The starting design was an antibody Fv directed at DNA-directed RNA polymerase subunit Rpo5 from the TACK group.

Target sequence: MRSSSKKKIDISNHELVPKHEILQLEEAYKLVKELGIKPEQLPWIRASDPVAKSIGAKPGDIIKITRKSPFTGESVTYRYVITG

Starting design: VH: QVQLQQSDAELVKPGASVKISCKASGYTFTSKYIHWAKQKPEQGLEWIGYILLGNGDTKYNEKFKGKATLTADKSSSTAYMQLNSLTSEDSAVYFCKRNFSGHWGQGTTLTVSS VL: DIQMTQSPASLSVSVGETVTITCRASENIYGYLAWYQQKQGKSPQLLVYAAKALEDGVPSRFSGSGSGTQYSLKINSLQSEDFGSYYCQHDYDDAGTFGGGTRLEIK

Computed backbone of the complex, before any changes:
């Protein structure tokens, strides 16, 4: 939705920024058990990262990142939130 | 429906070896981790280790290294646990369980007796 | 290795009472904890996973709680079928260790 009176871009909803969601613990539990890994063996993201911060992610959370591509369709990756 | 069917109870002599099976059927998840646990009479559960059915990767509780050997047959979705050099301390019920959703086999009772 | 300390080791209680069983982890397990019930002669059955998510078919009188290193299983209005043994297990890593268990007996 365009607004002629505002120029602020909400980075968390910009089409070029993939969707970031904090997994509910039930989902995170099932994911790591399915993969057979420790949560911290996932690629990391710091709690201070602007996107992680904007969604309220805390150390120990797992973030689901959904990217949409016209060539490959939808892709999903995961990040483990660490301190810093 | 996921089911884990374990082999029948075993009565064996000290010093022998035994091989317990755990067949997975009705599996709808991609997870193929099978864990094993030991429970002596009127005692708690001890984790033995796991095996990944797809490629045979294993991990063992240090306490059971040398005692237990985990193997798998990918084509039949069956995990095996061999227990070696049996003593009366190995008398227990042995369970397999899948990594996800807590499905357990029915248990296999091993009795080591002279 | 993450150690799980479960208490009490046993409880003697009456039908209708409320029971709380606790597990302490030696380090943060971030809610990666399951609770199992085991009836004598039977395999364990999953009650709770992810600290507080109730497995399908488990009565609502069971509830899990906790975070960090401290976790609890609560049974409200205990029923005769609830007697047996209870175990916690962390699932924070691929090794998964069990608590020592709690035997719940009729008073």
């Amino acid at each position: 939705m365009r607004s002629s009176s505002k120029k602020k871009i909400d980075i968390s909803n910009h089409e070029l920024v993939p969707k970031h969601e904090i997994l509910q613990l039930e989902e995170a539990y099932k994911l790591v058990k399915e993969l057979g890994i420790k949560p911290e063996q996932l690629p990391w993201i710091r709690a201070s990262d602007p996107v992680a911060k904007s969604i309220g992610a805390k150390p120990g959370d797992i973030i689901k990142i959904t990217r949409k591509s016209p060539f490959t369709g939808e892709s999903v990756t995961y990040r483990y939130v660490i301190t810093g | 429906q996921v089911q884990l069917q374990q082999s029948d109870a075993e009565l064996v002599k000290p010093g022998a070896s035994v091989k317990i099976s755990c067949k997975a059927s009705g599996y709808t998840f991609t997870s193929k981790y099978i864990h094993w646990a030991k429970q002596k009479p009127e005692q708690g559960l001890e984790w033995i280790g796991y095996i990944l059915l797809g490629n045979g990767d294993t991990k063992y509780n240090e306490k059971f290294k040398g005692k237990a050997t985990l193997t798998a047959d990918k084509s039949s979705s069956t995990a095996y646990m061999q227990l070696n050099s049996l003593t009366s301390e190995d008398s227990a019920v042995y369970f397999c369980k899948r990594n996800f959703s807590g499905h357990w086999g029915q248990g296999t009772t091993l009795t080591v007796s002279s | 290795d993450i150690q799980m300390t479960q208490s009490p080791a046993s409880l003697s209680v009456s039908v209708g009472e409320t029971v709380t069983i606790t597990c302490r982890a030696s380090e943060n397990i971030y809610g990666y904890l399951a609770w199992y019930q085991q009836k004598q002669g039977k395999s364990p059955q999953l009650l709770v996973y992810a600290a507080k998510a109730l497995e399908d078919g488990v009565p609502s009188r069971f509830s899990g709680s906790g975070s960090g290193t401290q976790y609890s299983l609560k049974i409200n209005s205990l029923q005769s079928e609830d007697f047996g043994s209870y175990y916690c297990q962390h699932d924070y890593d691929d090794a998964g260790t069990f608590g020592g268990g709690t035997r719940l007996e009729i008073k």

Numbering is sequential along each chain, and antibody residues carry the prefix VH or VL. All structures and binding outcomes were computed from modelled interfaces, not measured.

The Fv sat along a target helix. VL Y32, Y49 and A50 covered the face around target L25, E26 and Y29, while VL D91 hydrogen-bonded to target Y29 and formed a salt bridge with target K33. At the helix end, VH T30 hydrogen-bonded to target E34, and VH N99 and Y33 to the target backbone.

## Candidate 1: VH S31K

VH S31K was predicted to be neutral. The CDR-H1 serine had only grazed target K33 and E34, and lysine found no stable partner. VH F100 gained contact with target Y29, while VH T30 lost its hydrogen bond.

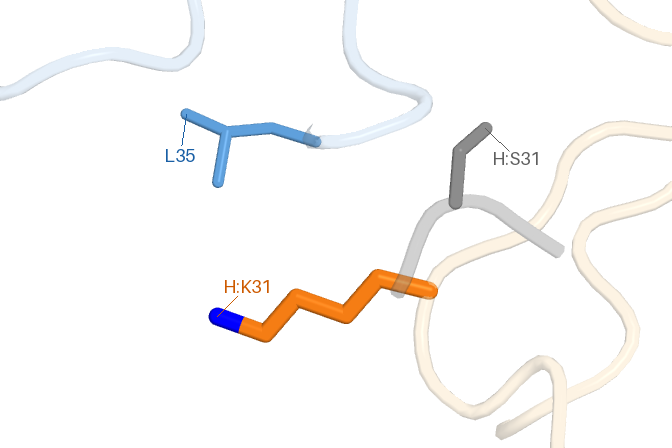
VH S31K near target L35, with the old side chain in gray, the new in orange and target residues in blue. Throughout, dashed lines are the polar contacts of just the one model drawn; only those that persist from model to model count as bonds in the text.

## Candidate 2: VH S31N, VL Y32S

VH S31N/VL Y32S ranked far worse, and no reliable pose emerged. VL Y32, in CDR-L1, had rested against target L25, A28, Y29, V32 and P39. Serine probably could not fill this largely hydrophobic patch, although the changes were not separated.

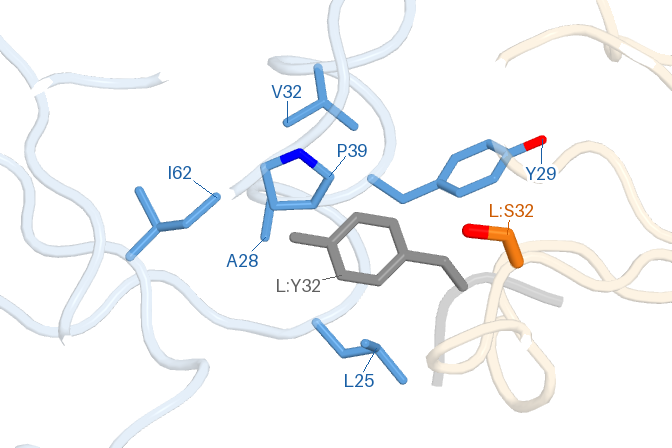
VL Y32S with target L25, Y29, V32 and P39.

## Candidate 3: VH T30Y/F100A

With VH T30Y/F100A, predicted affinity held steady, though the pose shifted. Tyrosine gave up the threonine's bond to target E34, and alanine settled against target K33, which the CDR-H3 phenylalanine had only brushed. Neither original side chain appeared essential.

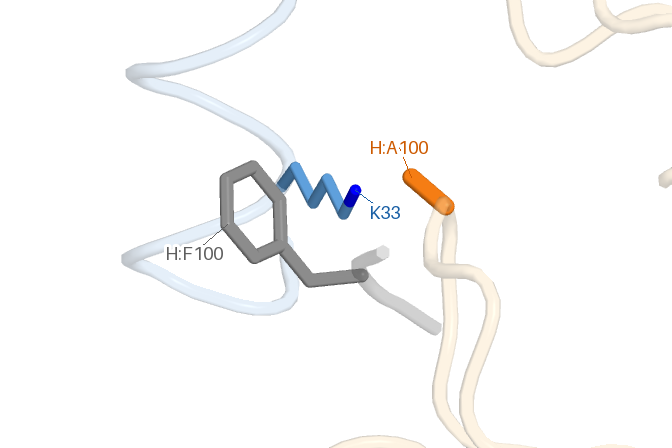
VH F100A beside target K33, with the parent overlaid on the new pose.

## Candidate 4: VL Y32F/D93E

VL Y32F/D93E was predicted to be strongly deleterious, leaving the pose uncertain. Phenylalanine kept the ring but lacked the hydroxyl, and glutamate lengthened a CDR-L3 side chain that had met target K38. The earlier contacts did not explain so large a loss from conservative changes.

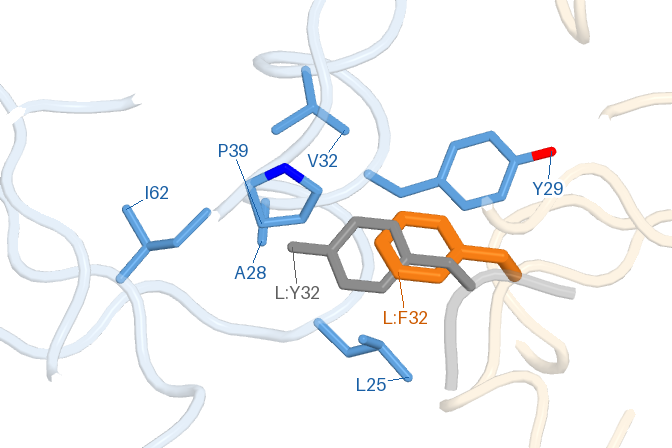
VL Y32F among target L25, A28, Y29 and P39.

## Candidate 5: VL A50D

VL A50D alone was predicted to bind far worse and could not be placed with confidence. The CDR-L2 alanine had fitted against target L25, E26 and Y29. Aspartate would probably crowd this spot and bury a negative charge beside target E26.

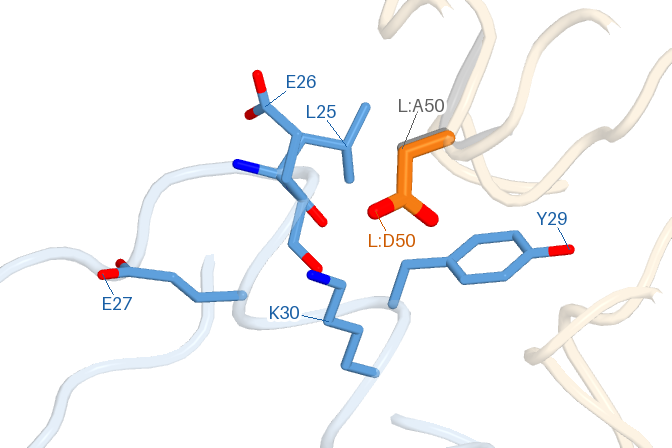
VL A50D, overlaid on the parent pose, near target L25, E26 and Y29.

## Candidate 6: VL Y32W

Predicted affinity fell sharply with VL Y32W, and no dependable pose was found. An aromatic ring was thus not enough: the larger indole may not have fitted the space tyrosine occupied between target L25, Y29 and P39.

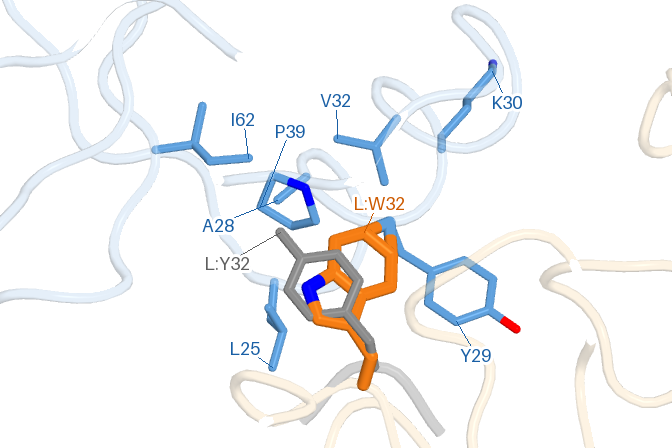
VL Y32W among target L25, Y29, V32 and P39.

## Candidate 7: VL Y32K/D93N

VL Y32K/D93N ranked far below the parent sequence, with its placement unresolved. Lysine brought a charge to the tyrosine's hydrophobic patch, and asparagine removed one beside target K38. Either could have contributed.

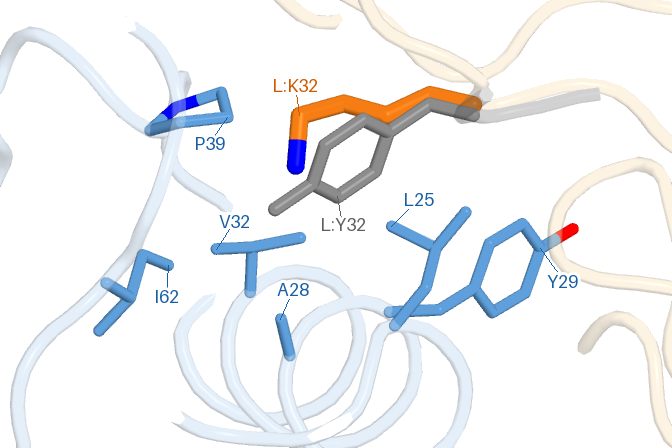
VL Y32K, overlaid on the parent pose, near target L25, Y29 and P39.

## Candidate 8: VH T30I, VL A50D

VH T30I/VL A50D was predicted to be very harmful and gave no trustworthy pose. Isoleucine could not keep the hydrogen bond to target E34, but that bond had been lost harmlessly before. VL A50D, damaging by itself, was the likelier cause.

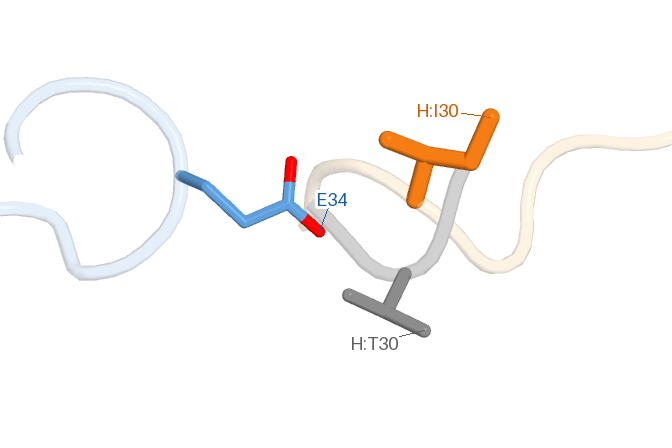
VH T30I, overlaid on the parent pose, beside target E34.

## Candidate 9: VH F100D, VL Y30R

VH F100D/VL Y30R ranked level with the parent sequence. Aspartate only skimmed target K33 and E34, and arginine kept the tyrosine's contact with target G60. The VH T30 hydrogen bond again disappeared.

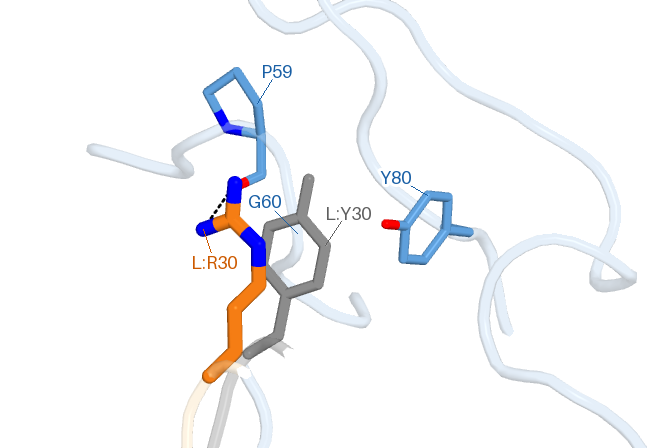
VL Y30R near target P59, G60 and Y80.

## Candidate 10: VH Y33Q

VH Y33Q was predicted to be beneficial and became the parent sequence. The CDR-H1 tyrosine had hydrogen-bonded to the backbone of target L35 and leaned on target G36, which glutamine touched only lightly. VH T30 also lost its bond. These losses did not explain the gain, though a slimmer side chain may have suited the helix end.

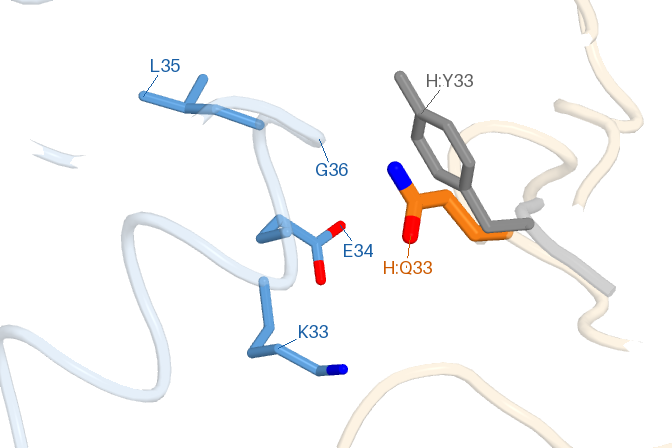
VH Y33Q beside target K33, E34, L35 and G36.

## Candidate 11: VH F100D, VL L33I

Predicted affinity rose with VH F100D/VL L33I, and both changes were carried forward. Aspartate made less contact with target K33 than phenylalanine had, but offered a complementary charge. Isoleucine, like leucine, scarcely reached target Y29. VH S31 gained a hydrogen bond to the backbone of target E34, suggesting an indirect benefit attributable to neither change individually.

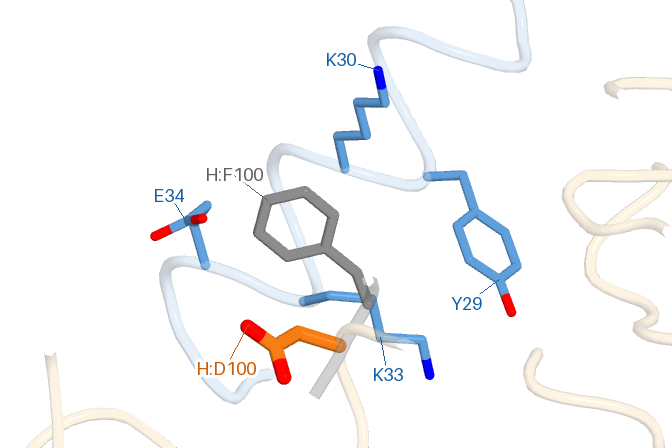
VH F100D near target Y29, K30, K33 and E34.

## Candidate 12: VH S31K, VL Y30R

VH S31K/VL Y30R was predicted to bind worse. Both changes had appeared in neutral candidates, but lysine now removed the serine's new bond to target E34, and arginine kept target G60 while losing target P59. VH K97 also approached the like-charged target K33. The improved parent seemed to have more to lose at these positions.

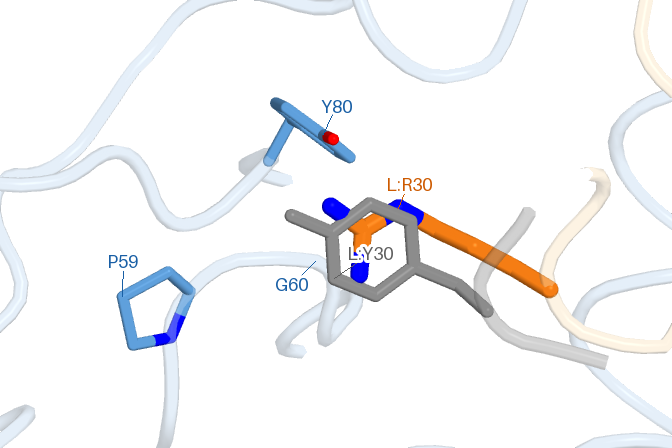
VL Y30R with target P59, G60 and Y80.

## Candidate 13: VH N99E, VL Y49N

VH N99E/VL Y49N ranked far worse, without a credible pose. VH N99 had lain against target K33. Framework residue VL Y49 had hydrogen-bonded to target E26 and covered target Y29 and K30, a span probably beyond asparagine, although either change could have been responsible.

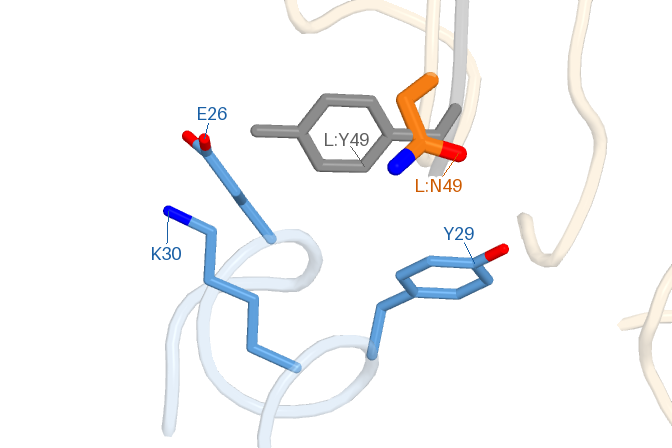
VL Y49N near target E26, Y29 and K30.

## Candidate 14: VH S31T, VL A50D

A steep fall in predicted affinity followed VH S31T/VL A50D, and the pose was indeterminate. Threonine retained a hydroxyl where serine had bonded to target E34. The aspartate, replacing alanine against target L25 and Y29, was again the likelier cause.

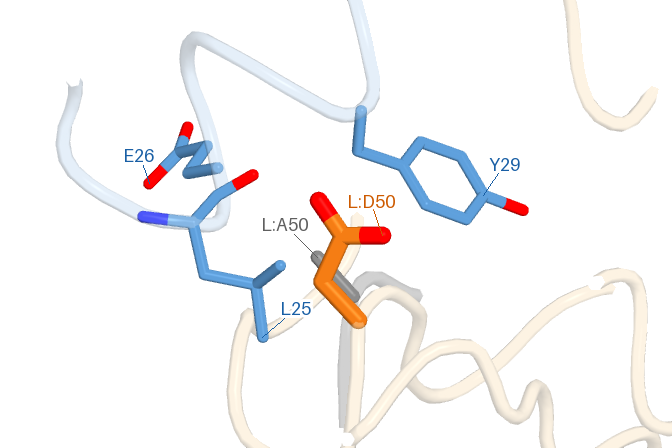
VL A50D, overlaid on the parent pose, beside target L25, E26 and Y29.

## Candidate 15: VL Y49M/D91E

VL Y49M/D91E was predicted to be deleterious. Glutamate preserved the aspartate's bonds to target Y29 and K33. Methionine still met target Y29 and K30 but lost target E26, hydrogen bond included. That loss may have mattered, as may those of the VH S31 and N99 contacts.

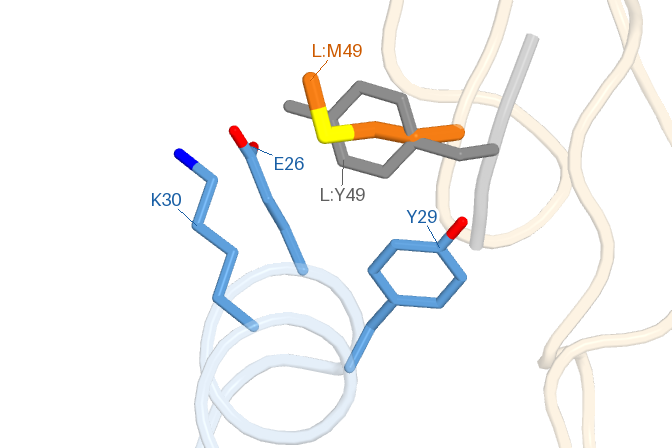
VL Y49M against target E26, Y29 and K30.

## Candidate 16: VH K32R/L52K

VH K32R/L52K ranked better and became the parent sequence. Arginine kept the lysine's salt bridge with target E34 and also lay against that residue. In CDR-H2, where leucine had lacked a lasting contact, lysine hydrogen-bonded to the backbone of target G36. Both plausibly helped, since a helix end offers free carbonyls to positive side chains. VH D100 gained a backbone hydrogen bond to target Y29, and VL D91 exchanged its salt bridge with target K33 for one as well.

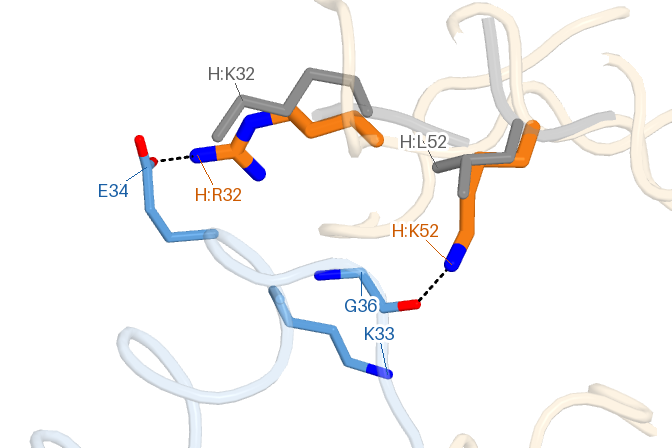
VH K32R/L52K with target K33, E34 and G36.

## Candidate 17: VH L53P

VH L53P was predicted to be harmless but was not retained. Neither leucine nor proline engaged the target steadily. VL D91 recovered its salt bridge, perhaps offsetting contacts lost by VH S31 and Q33.

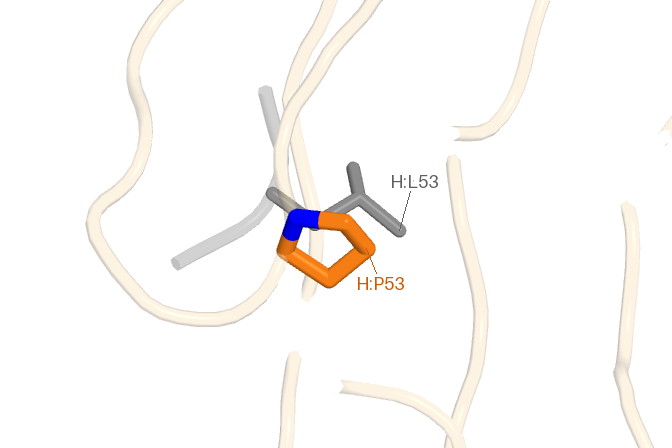
VH L53P, with no target residue close enough to be drawn.

## Candidate 18: VL Y32V

VL Y32V was predicted to bind far worse. Valine met target Y29 and K33 but lost target L25 and P39, so hydrophobicity without the tyrosine's shape appeared insufficient. The pose shifted, bringing VL Y30 onto target V32 and P39, while VH S31 and Q33 lost their hydrogen bonds.

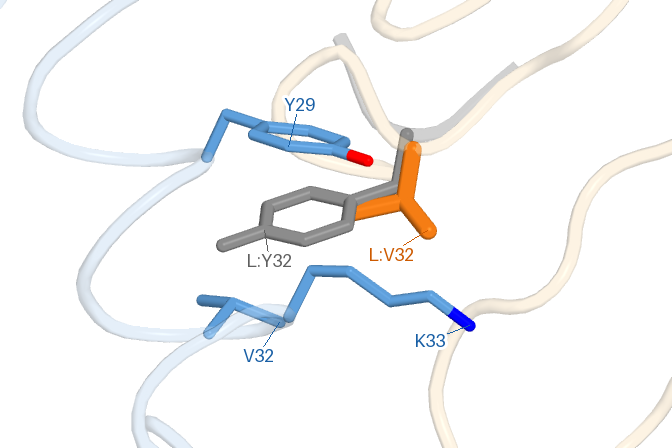
VL Y32V near target Y29, V32 and K33, with the parent overlaid on the new pose.

## Final design

Candidate 16 was the best overall. It carried VH K32R/Y33Q/L52K/F100D and VL L33I, ranked far better than the starting design and had a confidently predicted interface.

Final sequence: VH: QVQLQQSDAELVKPGASVKISCKASGYTFTSRQIHWAKQKPEQGLEWIGYIKLGNGDTKYNEKFKGKATLTADKSSSTAYMQLNSLTSEDSAVYFCKRNDSGHWGQGTTLTVSS VL: DIQMTQSPASLSVSVGETVTITCRASENIYGYIAWYQQKQGKSPQLLVYAAKALEDGVPSRFSGSGSGTQYSLKINSLQSEDFGSYYCQHDYDDAGTFGGGTRLEIK

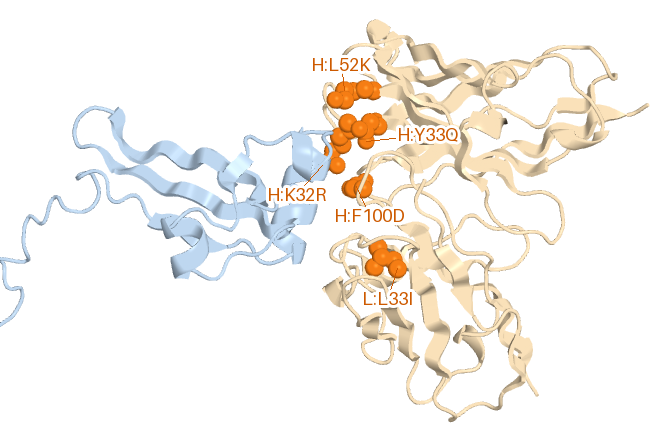
The final complex, with the target in pale blue, the Fv in pale orange and changed side chains as orange spheres.

The predictions favored a closely fitted VL surface around target Y29: tyrosine at VL 32 spanning target L25 to P39, a small uncharged residue at VL 50, tyrosine at VL 49 reaching target E26, and an acidic residue at VL 91 near target Y29 and K33. At the helix end they favored polar and basic side chains, with VH S31 and R32 engaging target E34, and VH Q33 and K52 bonding to the backbone of target G36. VH N99 and D100 lay against target K33, while VH 30, 53 and 100 tolerated substitution. The clearest changes to avoid were aspartate at VL 50 and replacement of VL Y32, which ranked far worse in every candidate that included it.